The target is the small ribosomal subunit protein bS6 from a Chloroflexota bacterium: MAQGETEYEIMVVLHPDIVGEQVDERMAHLRGTLTQHGNDVTEVIDWGRRRLAYPIKQSYEGHYLIAHYDGGADARRDELEQSLLIDEQVLRHLIVRRDH

The starting binder is a nanobody: QVQLQESGGGLVQAGGSLRVSCAASGRSIGLSTVAWFRQAPGKEREFLAAMQPFEDTDYGDSVRGRFTISRDYAKNSVDLQLDGLRPEDTAVYYCAALRSPDLSASEGDYDYWGQGTQVTVSS

Computed backbone of the complex, before any changes:
């Protein structure tokens, strides 16, 4: 029984040129990145293309992915966020604690 | 499943201020668009403000410049600061949430609703 694990959600907004098979590849990549940084991924969800409130990198749309995951004692959130920040296909990301 | 609960309503003099709060339980609303609406007796429900994830905001024309929406991720809540209140602001104030980051001023697009908090502004 895992005590002390925290449930999280992450929203990753990808460049809208990511379509078709590339979306599946990005979903697998997100799962891998989360796992690499010590998280236990329970679900990755494709929310599809959606209009942005403001343009980001000259784009008015983004492709939204959601992942649900548990962060354990070994989870490295700073490294996870750094990996997302340097990824040129990621326009924005947001991590929130899921259970309240 | 998310449950929304508004609080902070009450009676205030014209020109005064109130802060209404929308607290969510059951799950985080941090990745959801959250909006405030109001409804006065005999009137349609009116859009006031919405906040997307990443804190992008929109305001209805009648309240732009007087009301300010804000989000507290730690409290899992979204507040609406009501300044420069007038008697015509008297209404029940509702918060609503979408499951998605879409921005909408249309009440029909929102999935979850609180029960409302009464704001009454006296002359």
């Amino acid at each position: 029984m895992a005590q002390g694990e925290t449930e999280y959600e992450i929203m990753v907004v990808l460049h809208p040129d990511i379509v078709g098979e590339q979306v599946d590849e990005r979903m697998a990549h997100l799962r891998g990145t989360l796992t690499q940084h010590g998280n236990d991924v329970t679900e990755v969800i494709d929310w599809g293309r959606r209009r942005l409130a403001y343009p980001i990198k000259q784009s008015y749309e983004g492709h939204y992915l959601i992942a649900h995951y548990d962060g354990g004692a070994d989870a490295r959130r700073d490294e996870l966020e750094q990996s997302l920040l340097i990824d040129e296909q990621v326009l924005r990301h947001l991590i929130v604690r899921r259970d309240h | 499943q998310v449950q929304l609960q508004e609080s902070g309503g009450g009676l205030v003099q014209a020109g005064g201020s109130l802060r209404v709060s929308c607290a969510a339980s059951g799950r985080s609303i941090g990745l959801s668009t959250v909006a405030w609406f109001r409804q006065a007796p005999g009137k349609e429900r009116e859009f006031l403000a919405a906040m997307q994830p990443f804190e992008d905001t929109d305001y209805g024309d009648s309240v732009r410049g007087r009301f300010t929406i804000s989000r507290d991720y730690a409290k899992n809540s979204v507040d609406l600061q009501l300044d420069g209140l007038r008697p015509e602001d008297t209404a029940v104030y509702y918060c609503a949430a979408l499951r998605s980051p879409d921005l909408s001023a249309s009440e029909g697009d929102y999935d979850y609703w609180g029960q409302g908090t009464q704001v009454t502004v006296s002359s």

The site lies mostly on the target's β-strands. Hydrophobic Met11, Val13, Ile66, Leu94 and Val96 are accompanied by aromatic Trp47 and Tyr64 and by charged Glu9, Arg50 and Arg92, while loops contribute Ala53, Tyr54 and Arg98. Residues are numbered sequentially along each chain, without an antibody numbering scheme. All structures and outcomes described here are computed predictions rather than measurements.

The first step is Ser28Val, which lowers predicted binding relative to the starting design. In CDR1, the binder's Ser28 rests against the target's Arg98, and their backbones share a hydrogen bond. The variant has no reliable modelled pose. Valine could still make a backbone bond, so the cost may come from fitting a branched, nonpolar side chain into this part of the loop.

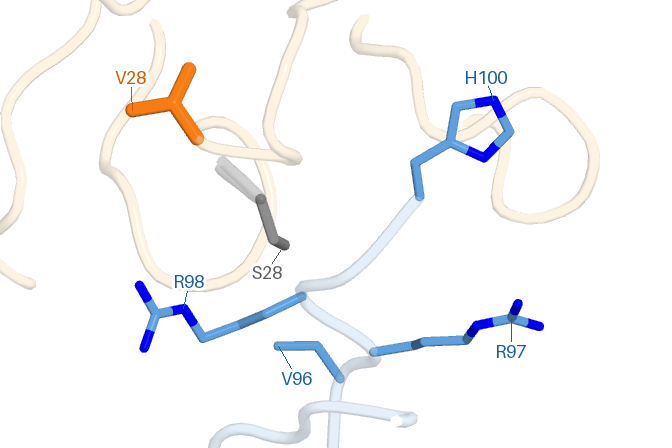
Ser28Val beside the target's Val96, Arg97, Arg98 and His100, with the old side chain in gray, the new one in orange and target residues in blue. Each close-up shows one of several predicted models, with close polar atoms joined by dashes; only those that persist from model to model count as bonds in the text.

As a variant of the starting design, Arg27Lys/Ser28Arg/Phe54Val is predicted to be a far weaker binder. The binder's Arg27 forms a salt bridge with the target's Glu9, and Phe54, in CDR2, lies across the target's Met11, Val13, Arg92, His93 and Leu94. Valine offers that patch less surface, and a new arginine at 28 might be repelled by the target's Arg98. The variant finds no convincing placement, and the three effects cannot be separated.

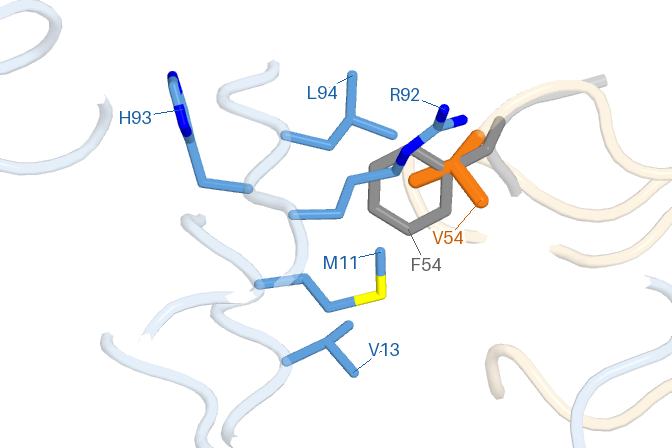
Phe54Val with the target's Met11, Val13, Arg92, His93 and Leu94.

Carrying Gly26Lys/Leu31Thr/Phe54Gly, the binder is expected to attach much less firmly. Its Gly26 makes a backbone hydrogen bond with the target's His100, and Leu31 nestles among the target's Glu9, Met11, Leu94 and Val96. Shrinking Leu31 while removing the Phe54 ring plausibly leaves the hydrophobic surface poorly covered, although the uncertain pose cannot confirm this.

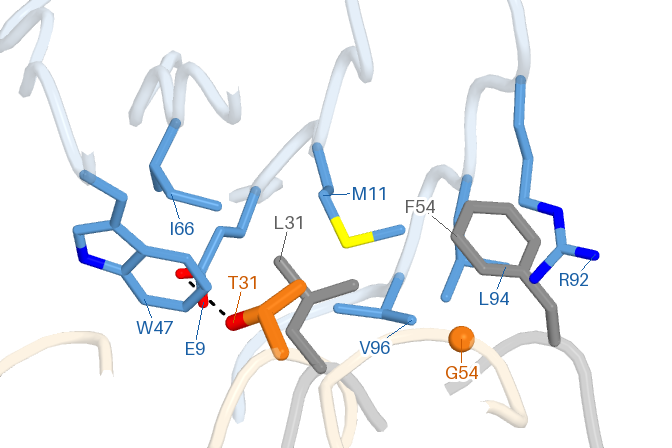
Leu31Thr and Phe54Gly with target residues including Met11, Arg92, Leu94 and Val96.

In the next step, Ser28Ala/Gly30Phe/Pro53Leu sharply lowers predicted binding. Before the change, the binder's Gly30 only grazes the target's Leu94 and Val96, and Pro53 sits against the target's Met11. No dependable complex emerges. Replacing a glycine and a proline may reshape both loops, or the larger side chains may not fit, but no single replacement can be blamed.

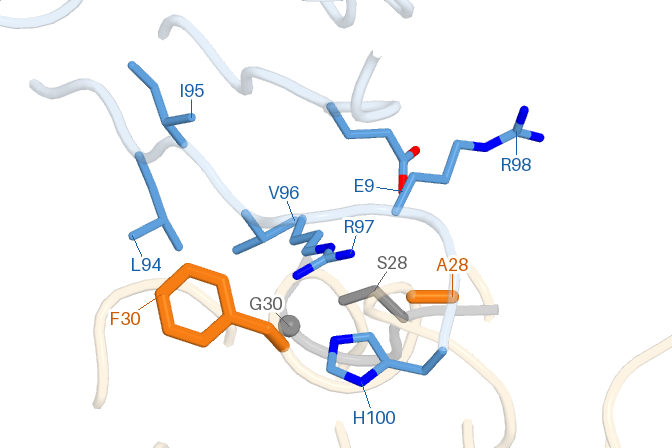
Ser28Ala and Gly30Phe near the target's Leu94, Val96 and Arg98, with the variant laid onto the earlier design's pose.

Leu31Lys yields a far weaker binder in the prediction, again without a settled pose. Because it is made alone, this replacement shows that the binder's position 31 matters. Lysine might seem a partner for the target's Glu9, but it probably brings a charge in among Met11, Leu94 and Val96, where leucine is comfortably buried.

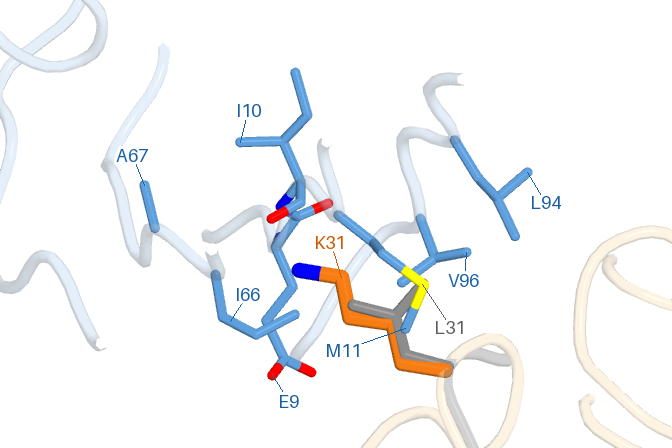
Leu31Lys among the target's Glu9, Met11, Ile66, Leu94 and Val96, with the variant laid onto the earlier design's pose.

With Phe54Trp, the binder is expected to attach less firmly. Tryptophan keeps the aromatic character of the original, yet the modelled complex becomes uncertain. The target's patch around Met11, Val13 and Leu94 seems to suit the size and shape of a phenyl ring better than the larger indole.

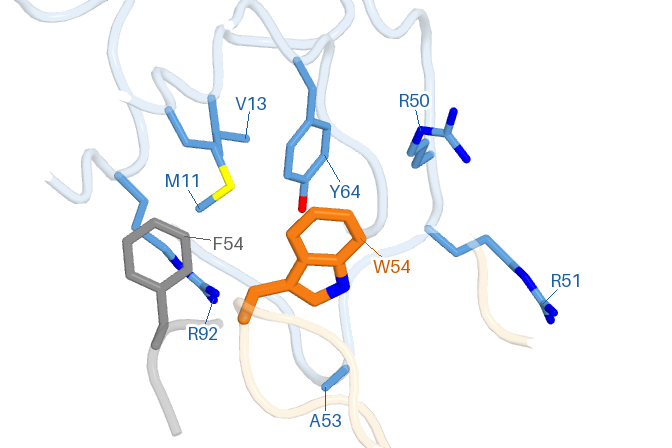
Phe54Trp with target residues including Met11, Val13, Tyr64 and Arg92.

Here Arg27Ser raises predicted binding. The binder's Arg27 pairs with the target's Glu9 but also lies close to the like charge of the target's Arg98. Serine makes no lasting contact, and the binder's Arg99, in CDR3, takes over the salt bridge to Glu9 while leaning on the target's Trp47. The replacement thus appears to relieve a repulsion without leaving Glu9 unpaired. It is kept, and this variant becomes the best design so far.

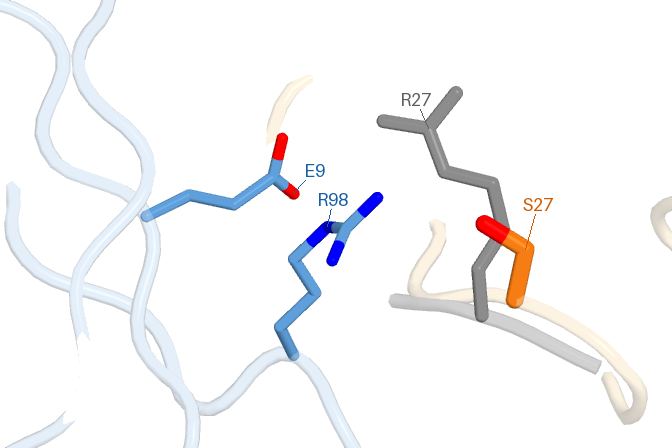
Arg27Ser with the target's Glu9 and Arg98.

As a variant of that design, Asp56Glu is predicted to be about equally effective. The binder's Asp56 lies against the target's Ala53 and Tyr54 and forms a salt bridge with its Arg92. The longer glutamate retains the packing but loses the bridge in this model, which suggests that the bridge adds little here. The replacement is not retained at this step.

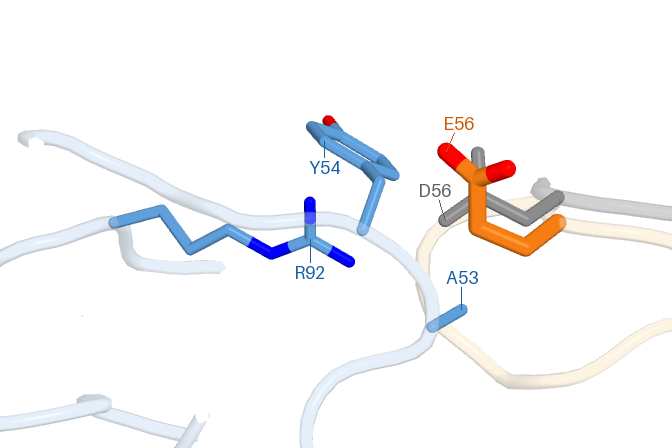
Asp56Glu with the target's Ala53, Tyr54 and Arg92.

Carrying Pro53Gly/Ser100Gly/Asp102Gly, the binder is expected to hold the target far less firmly. The replacements remove Pro53 from the target's Met11, the light touch of Ser100 on the target's Trp47 and Arg50, and the salt bridge from Asp102 to Arg50. Three glycines should also loosen CDR2 and CDR3. Lost contacts and added flexibility could each account for the absence of a trustworthy pose.

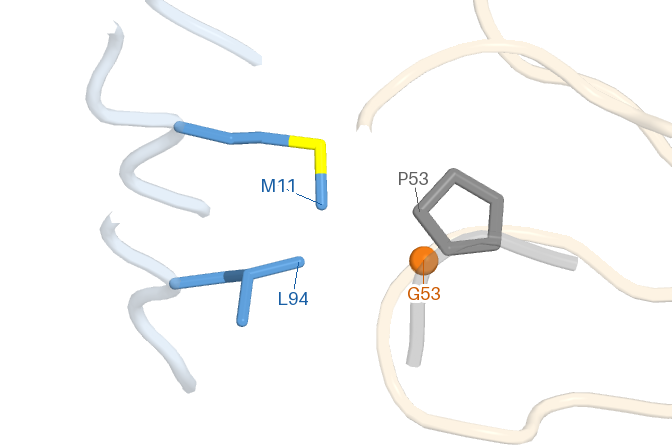
Pro53Gly with the target's Met11 and Leu94.

Next, Phe54Asp/Asp56Trp/Pro101Leu greatly lowers predicted binding and leaves the binder's placement unresolved. It puts a charge where Phe54 covers hydrophobic surface and removes the acidic partner of the target's Arg92 at position 56. It also replaces the binder's Pro101, whose rigid ring fits against the target's Trp47, Arg50 and Tyr64. Any of these could contribute.

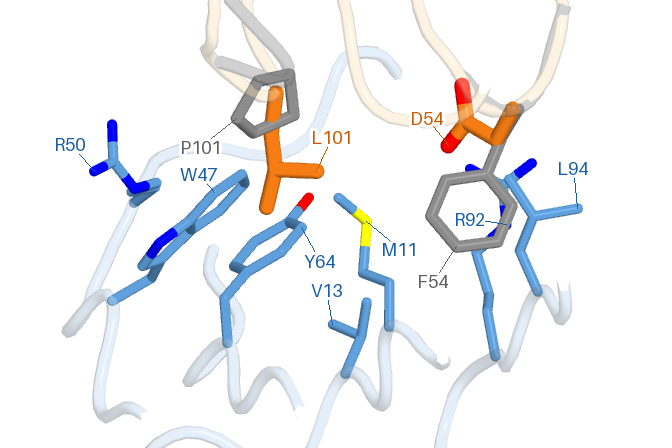
Phe54Asp and Pro101Leu near the target's Met11, Trp47, Arg50, Tyr64 and Leu94, with the variant laid onto the earlier design's pose.

Gln52Arg/Asp56Glu/Arg99Tyr gives a stronger predicted binder than the best design so far. The binder's Gln52 only brushes the target's Ala53 and Arg92, whereas Arg52 reaches a hydrogen bond with the target's Tyr64. Glu56 keeps the contact with Ala53 and the salt bridge to Arg92, though not the contact with Tyr54. Tyr99 trades the salt bridge to the target's Glu9 for hydrogen bonds with Glu9 and His68, while its ring packs against Glu9 and Trp47. Elsewhere, the binder's Gly26 and Ser28 regain their backbone bonds, and Asp102 settles against the target's Arg50.

Tyrosine seems well suited to a spot that is both aromatic and polar. Since Asp56Glu made little difference alone, the gain more likely comes from position 52, position 99 or the combination. All three replacements are carried forward.

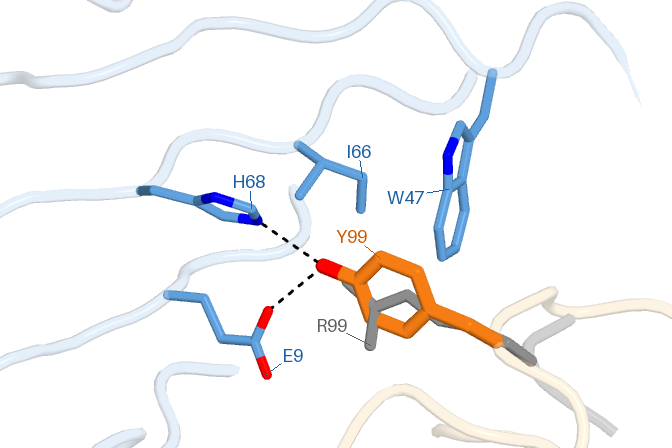
Arg99Tyr with the target's Glu9, Trp47, Ile66 and His68.

With Phe54Val, now made alone, the binder is expected to attach less firmly. Valine still meets the target's Met11, Arg92 and Leu94 but no longer reaches Val13 or His93. The binder's Arg52 shifts its hydrogen bond from the target's Tyr64 to the backbone of Arg51, and both the Gly26 backbone bond and the Glu56 salt bridge disappear. Together with the tryptophan result, this suggests that position 54 needs a close fit as well as hydrophobicity.

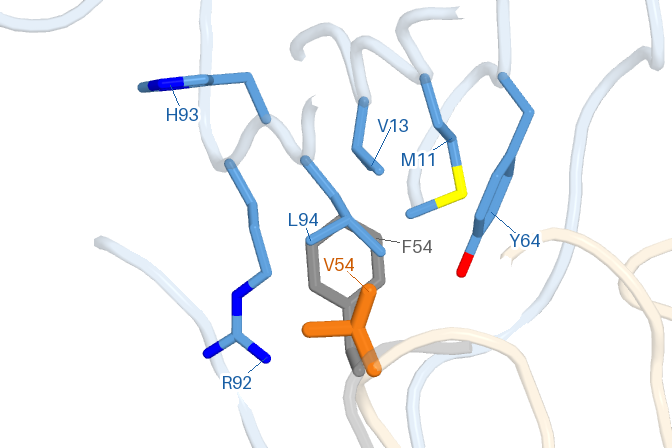
Phe54Val with the target's Met11, Val13, Tyr64, Arg92, His93 and Leu94.

Here Gly108Ser keeps predicted binding roughly steady. Neither residue at this CDR3 position makes persistent contact with the target. The Gly26 backbone bond and the Glu56 salt bridge drop out at little apparent cost, so both may be dispensable. The best design so far is unchanged.

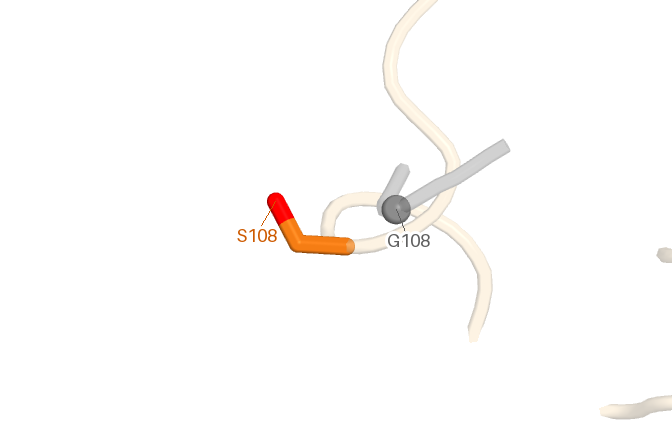
Gly108Ser, with no target residue close enough to be drawn.

As a variant of that design, Ser100Leu is predicted to be a much weaker binder. Leucine, like serine, only skims the target's Trp47 and Arg50. Meanwhile the binder loses the Gly26 backbone bond, the contact of Leu31 with the target's Ile66, and the hydrogen bond from Arg52 to the target's Tyr64. The extra bulk may disturb how the binder sits, although these contacts do not fully explain so large a loss.

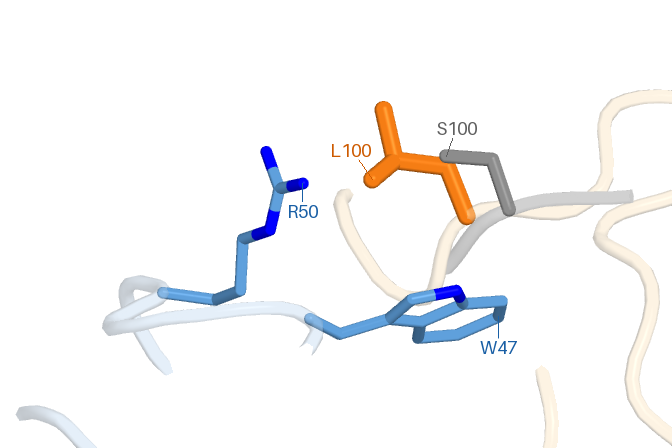
Ser100Leu with the target's Trp47 and Arg50.

Carrying Glu55Gly/Ala105Val/Gly108Ser, the binder is expected to attach more firmly. None of these positions, one in CDR2 and two in CDR3, holds a stable contact with the target before or after. The binder's Ser100, however, gains a hydrogen bond to the target's Arg50. Arg52 moves from the target's Tyr64 to lie against Ala53, and framework Tyr73 leaves the target's Leu94. The benefit is presumably indirect, perhaps through loop shape, and cannot be assigned to one replacement. All three are kept.

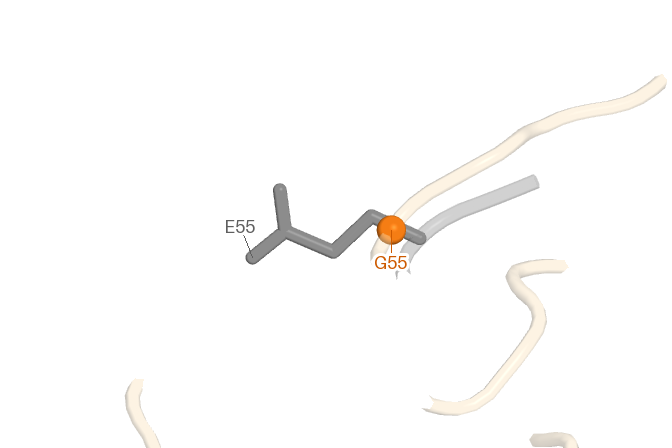
Glu55Gly, with no target residue close enough to be drawn.

In the step that follows, Ser100Trp sharply lowers predicted binding. Tryptophan packs against the target's Trp47 and Arg50 but gives up the serine's hydrogen bond to Arg50. Leucine also did badly when that bond was absent, so the shared problem is more likely a bulky, nonpolar side chain where a small one fits.

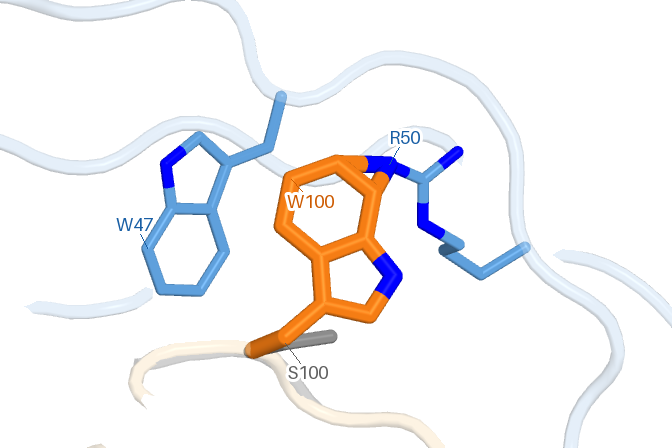
Ser100Trp with the target's Trp47 and Arg50.

The best design overall combines Arg27Ser/Gln52Arg/Glu55Gly/Asp56Glu/Arg99Tyr/Ala105Val/Gly108Ser. Its interface is modelled with confidence, and it is predicted to bind far better than the starting nanobody.

Its sequence is: QVQLQESGGGLVQAGGSLRVSCAASGSSIGLSTVAWFRQAPGKEREFLAAMRPFGETDYGDSVRGRFTISRDYAKNSVDLQLDGLRPEDTAVYYCAALYSPDLSVSESDYDYWGQGTQVTVSS

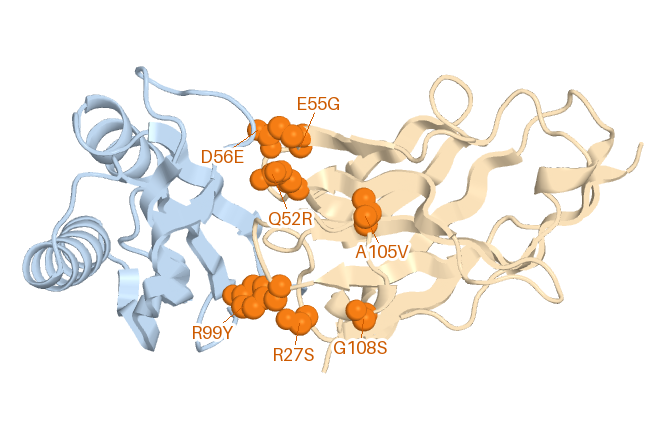
The whole final complex, with the target in pale blue, the binder in pale orange and the side chains that differ from the start as orange spheres.

The predictions favor a binder that covers the target's Met11 and Leu94 with closely fitting hydrophobic side chains: leucine at 31 and phenylalanine at 54. Prolines at 53 and 101 complete this surface, although neither was tested alone. Around it, the favored design has tyrosine at 99 for the target's Glu9, Trp47 and His68, a small serine at 100 and aspartate at 102 for Arg50, and arginine at 52 against Ala53. Either acidic residue serves at 56, near the target's Arg92, and serines suit 27 and 28, near its Arg98. The predictions argue against arginine at 27, valine at 28, a positive charge at 31, a smaller or larger substitute for Phe54, and bulk at 100.